The binder covered a mixed surface on the DUF2314 domain-containing protein: a hydrophobic patch formed by helices and strands, bordered by an acidic loop and by glutamates on one helix. The binder was a nanobody, numbered here sequentially rather than by an antibody scheme. Every structure and binding effect described was computed, not measured.

Target sequence: MKQLLGVALVIALVGCGKKPVEDKVSYVADDDPGMKAAIEKARTTVSQFTAVLKAPKPTQKGLSVKMAFADGKNTEHMWLSNVTLDGTTFHGIVNNDPEHVKTVKIGDKASIEVKKISDWMYIENKKLVGGYTLRALRDAMPPAERAEMDKSLPFTVD

Starting nanobody: QVQLQESGGGLVQAGGSLRLSCAVSGIAVRYLQIYWYRQAPGKQRELVAIIRTSGRTEYADSAKGRFTISRDNTKNTVYLQMDNLKPEDTAVYYCNAGFELWDYWGQGTQVTVSS

At the start, CDR3 lay on the hydrophobic patch, which included target W79, M121, L134 and M149. CDR1 reached target D23, V25 and E145, while CDR2 met the loop carrying target D97 and E99.

Step 1 made Y104H in CDR3, where the tyrosine rested against target S152. The mutation was predicted to leave the nanobody about as good a binder as before. The pose shifted, but histidine kept the same contact, suggesting that either ring could serve. The starting sequence remained the working design.

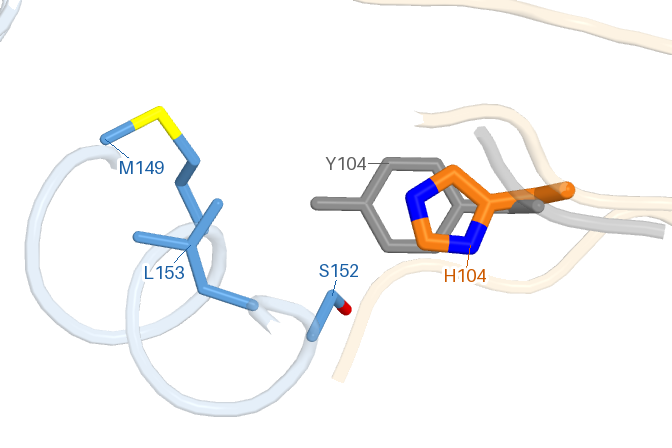
Y104H, with the old side chain in gray, the new one in orange, and target M149, S152 and L153 in blue. These views use one predicted model apiece and draw its polar contacts as dashes; the text follows the consensus of the predictions, so the two can differ.

Step 2 made I34V, at a CDR1 residue with no stable target contact. The variant's predicted engagement with the target intensified, and it became the working design. Valine made no stable contact either, but the pose moved. The backbone of binder G26 replaced that of V2 in hydrogen bonding to target S152, and binder I27 and A28 settled against target M149 and E145, respectively. Binder W102 lost target L153 and P154. The benefit was probably indirect, with the smaller side chain changing how CDR1 sat.

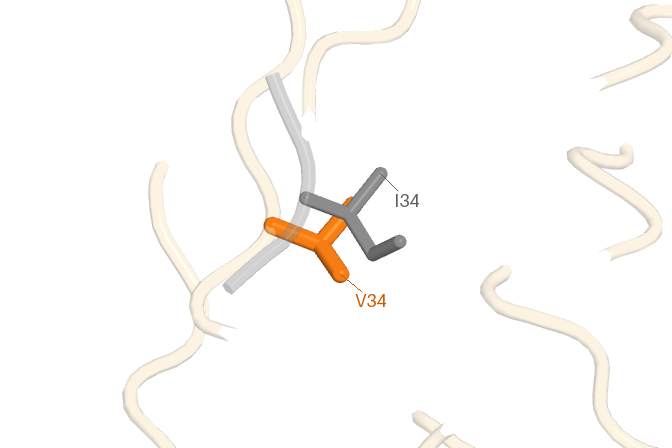
I34V, with no target residue near enough to be drawn.

Step 3 paired Y31L in CDR1 with E58L in CDR2. The tyrosine lay against target S26, M141 and E145 and hydrogen bonded to E145, while the glutamate only grazed target E99. The prediction classed the pair as strongly affinity-reducing. No reliable pose emerged. Leucine lacks both the ring and the hydroxyl that tyrosine had used, a plausible cost, but this step could not separate the two mutations.

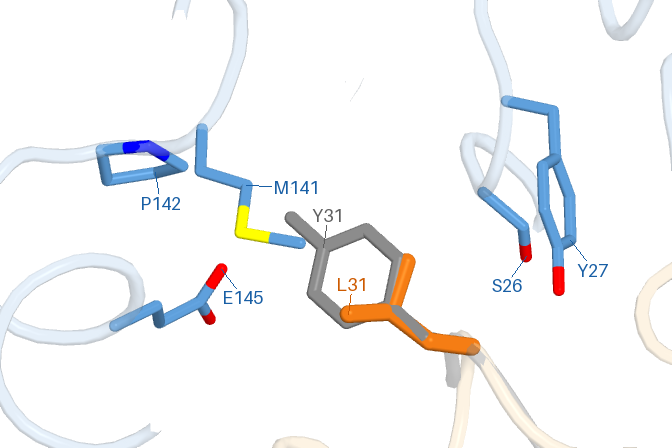
Y31L, laid onto the earlier design's pose, near target S26, M141 and E145.

Step 4 made Q33T in CDR1, where glutamine hydrogen bonded to the backbone of target D97. Once it was made, the binder was expected to grip the target more loosely than the working design did. Threonine bonded to target E99 instead, the pose shifted, and binder F99 lost contact with target L137. The shorter, branched side chain may have gained its bond at the expense of packing elsewhere.

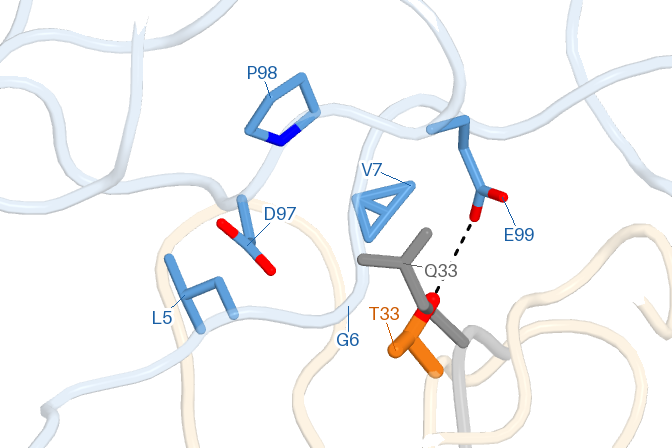
Q33T beside target D97, P98 and E99.

Step 5 made T53D in CDR2, where threonine hydrogen bonded to target E99 through both backbone and side chain. As modeled, the mutation appeared to impair binding severely. The variant could not be placed with confidence. A carboxylate so close to target E99 would probably be repelled where a hydroxyl could donate a hydrogen bond.

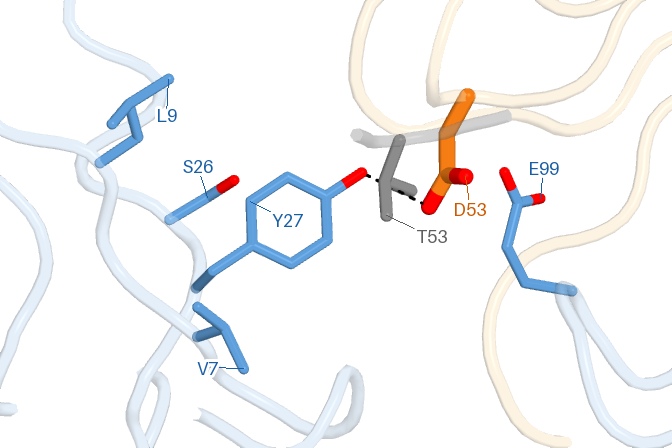
T53D near target S26, Y27 and E99.

Step 6 made E100L in CDR3. The glutamate formed a salt bridge with target K66, hydrogen bonded to target W79 and leaned on target L137. Compared with the working design, the mutation produced far looser predicted binding. No dependable pose was found. Leucine could supply neither polar interaction, so this position seemed to need its carboxylate despite the hydrophobic neighborhood.

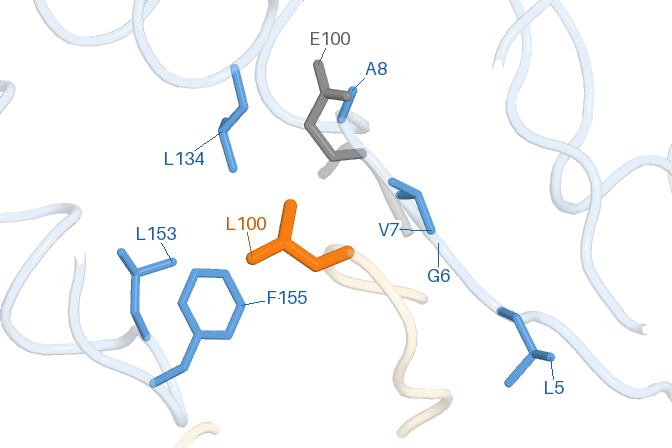
E100L with target L134, L153 and F155.

Step 7 made E58Y, changing only the CDR2 glutamate that brushed target E99. The mutation left the nanobody a much weaker binder in the prediction. Its placement was uncertain, and the slight original contact did not explain so large an effect. The result did caution against blaming step 3 on Y31L alone.

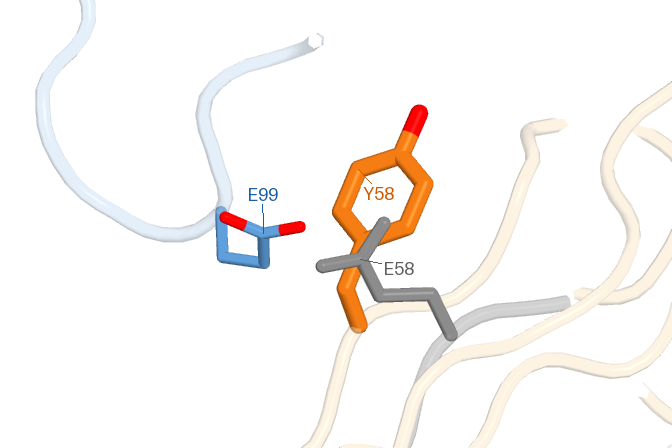
E58Y beside target E99.

Step 8 made L101S in CDR3, where leucine nestled against target W79 and M121. The variant's computed engagement with the target faded sharply. There was no trustworthy pose to inspect, but a small polar serine would probably leave those hydrophobic side chains poorly covered.

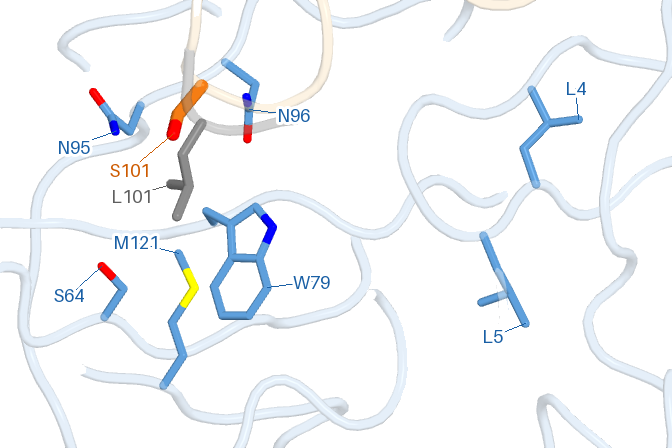
L101S among target W79, N95 and M121.

Step 9 made Q33V, again replacing the glutamine bonded to the backbone of target D97. This mutant was classed, by prediction, as strongly affinity-reducing. It gave no convincing pose. Valine branches close to the backbone as threonine does, but has no hydroxyl to offer the acidic loop, which may be why it fared worse still.

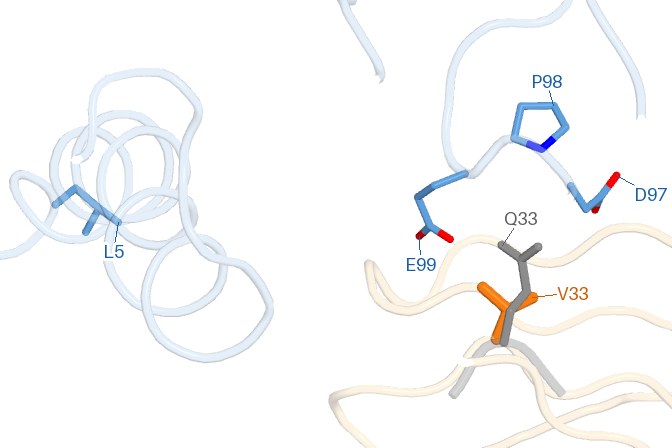
Q33V next to target D97, P98 and E99.

Step 10 combined R30L in CDR1 with F99Y in CDR3. The arginine made a salt bridge with target E145 and a backbone hydrogen bond to target S26. The phenylalanine sat among target L134, L137, M141 and M149. With both mutations made, the binder was expected to hold the target far more loosely than the working design did. No pose could be assigned reliably. The lost charge, a hydroxyl forced into a nonpolar site, or both could have been responsible.

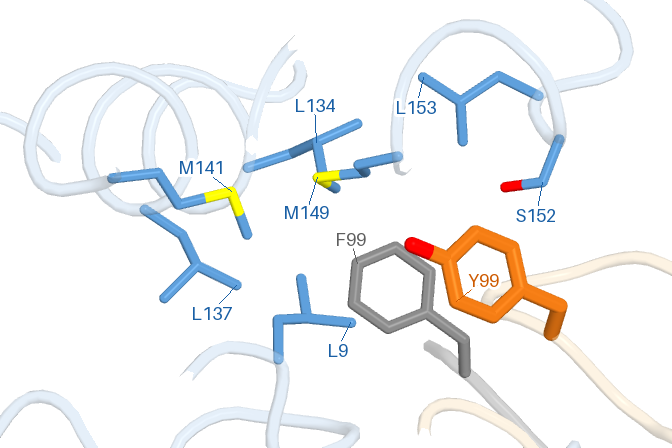
F99Y among target L134, L137, M141 and M149.

Step 11 made Q33D, putting an acid in place of the glutamine that bonded to the backbone of target D97. In the model, it appeared to enhance binding, and it joined I34V in the working design. Aspartate itself only skimmed target D97. Binder R52, however, gained a hydrogen bond to that residue's backbone, binder R56 came to rest on target E99, and binder W102 reached target M121. Binder T53 lost its bonds to target E99. Charge matching with the target could not explain a gain beside an acidic loop. A short polar side chain, without the early branch of threonine or valine, may have let its neighbors settle better.

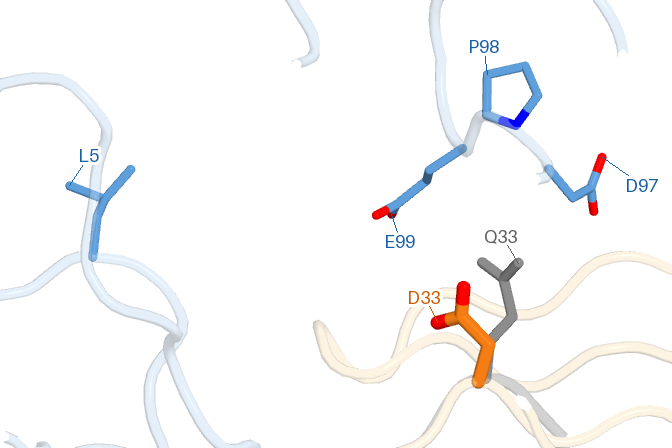
Q33D alongside target D97, P98 and E99.

Step 12 combined A28K in CDR1 with G98R in CDR3. The alanine touched target E145, and the glycine had no lasting target contact. Set against the working design, the pair produced tighter predicted binding, and both mutations were carried forward. Lysine kept the contact with target E145 and added a salt bridge to target E148, while arginine hydrogen bonded to the backbone of target N95. The pose shifted, and binder R30 gained a backbone hydrogen bond to target S26. Long basic side chains plausibly suited this acidic surface, though neither mutation was tested alone.

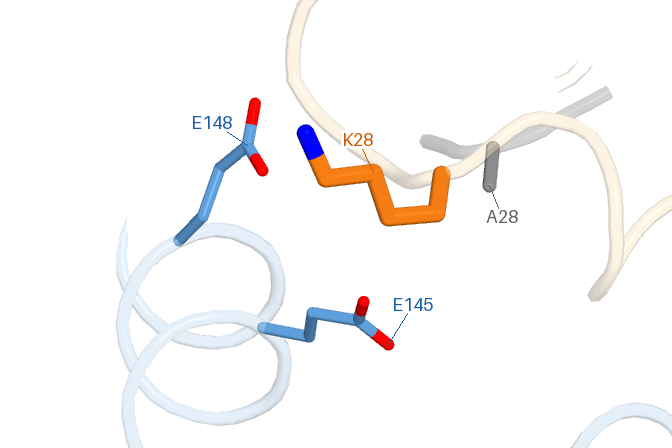
A28K beside target E145 and E148.

Step 13 made N96S and L101G, both in CDR3. The asparagine had no persistent target contact, whereas the leucine pressed against target W79, N95 and M121. Together they were predicted to leave a far weaker binder. In the shifted pose, serine still lacked a steady partner, and glycine offered only a backbone hydrogen bond to target N95. Lost hydrophobic packing was the likeliest cause, in line with L101S, although N96S may have contributed.

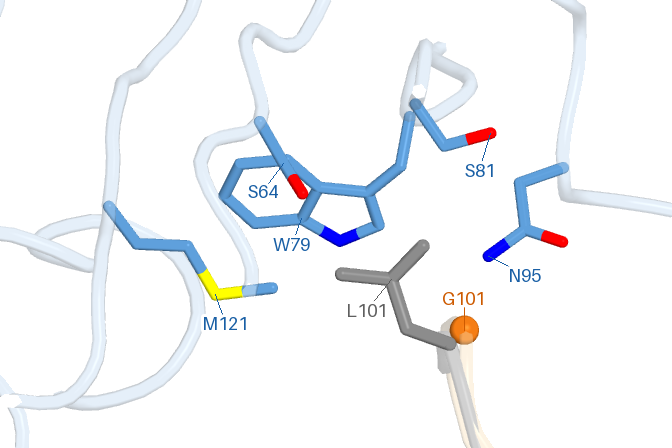
L101G with target W79, N95 and M121.

Step 14 made T53S, at a CDR2 threonine that by then only brushed target S26. The variant's modeled engagement with the target remained about steady, and the working design kept threonine. Serine made the same light contact despite a shift in pose, suggesting that the methyl group mattered little.

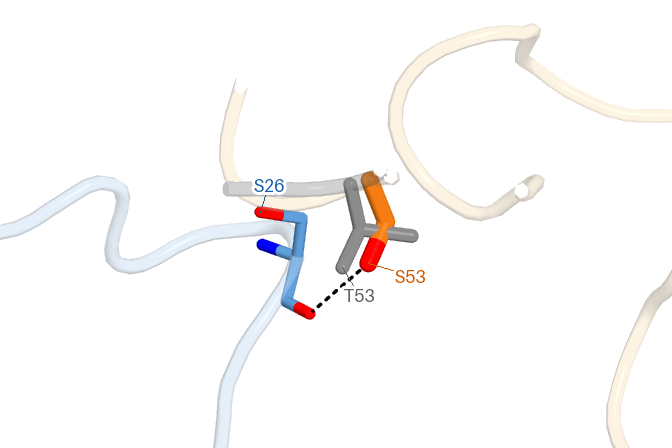
T53S near target S26.

Step 15 paired Y31D in CDR1 with R52K in CDR2. The tyrosine contacted target V25, S26 and M141 and both touched and hydrogen bonded to target E145. The arginine formed a salt bridge with target D97, bonded to the backbones of target D97 and P98, and lay along target E99, near the like charge of target K102. The computed classification was strongly affinity-reducing. No credible pose resulted. Aspartate may have been repelled by target E145, and lysine probably could not reproduce arginine's spread of hydrogen bonds, but their shares were unresolved.

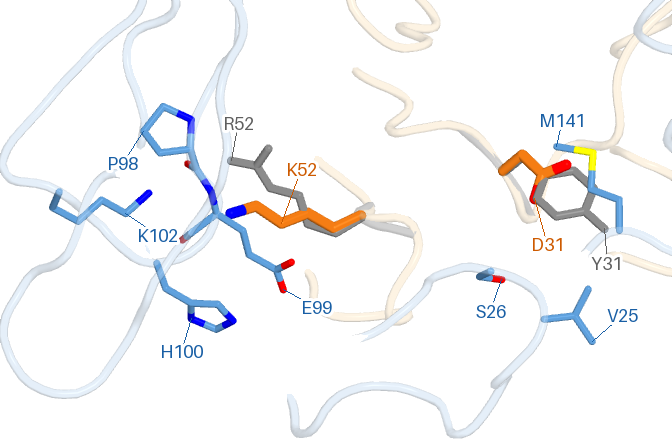
R52K and Y31D, laid onto the earlier design's pose, near target V25, S26, P98, E99, K102 and M141.

The best design overall came from step 12 and carried A28K, Q33D, I34V and G98R. It was predicted to bind far better than the starting nanobody, with a confidently modeled interface.

Final nanobody: QVQLQESGGGLVQAGGSLRLSCAVSGIKVRYLDVYWYRQAPGKQRELVAIIRTSGRTEYADSAKGRFTISRDNTKNTVYLQMDNLKPEDTAVYYCNARFELWDYWGQGTQVTVSS

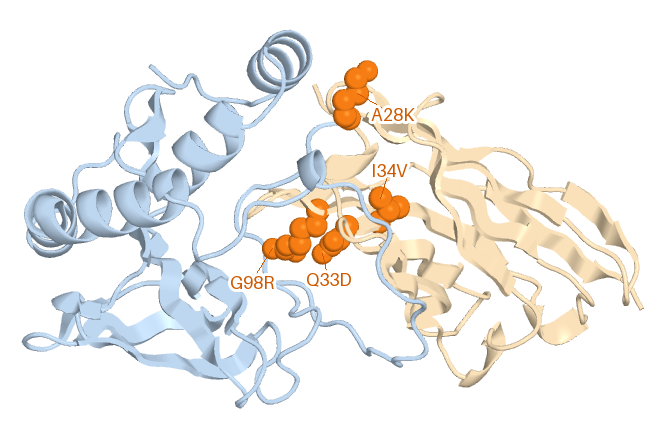
The whole final complex, with the target in pale blue, the binder in pale orange, and the side chains that differ from the start as orange spheres.

The predictions favored a binder that covered the hydrophobic patch with large nonpolar CDR3 side chains, F99, L101 and W102, with E100 among them to meet target K66 and W79. Around that core, they favored an aromatic hydrogen bond donor at binder position 31, basic residues at 28 and 30 facing target E148 and E145, and arginines at 52 and 98 reaching the acidic loop. Several of these preferences rested only on contacts or paired mutations. Single mutations supported aspartate at binder position 33, valine at 34 and a small hydroxyl side chain at 53. They also supported keeping binder E58, which formed a salt bridge with target K102 in the final model. The binder changes to avoid were shrinking L101, removing the carboxylate at 100, placing an acid at 53 or tyrosine at 58, and putting threonine or valine at 33.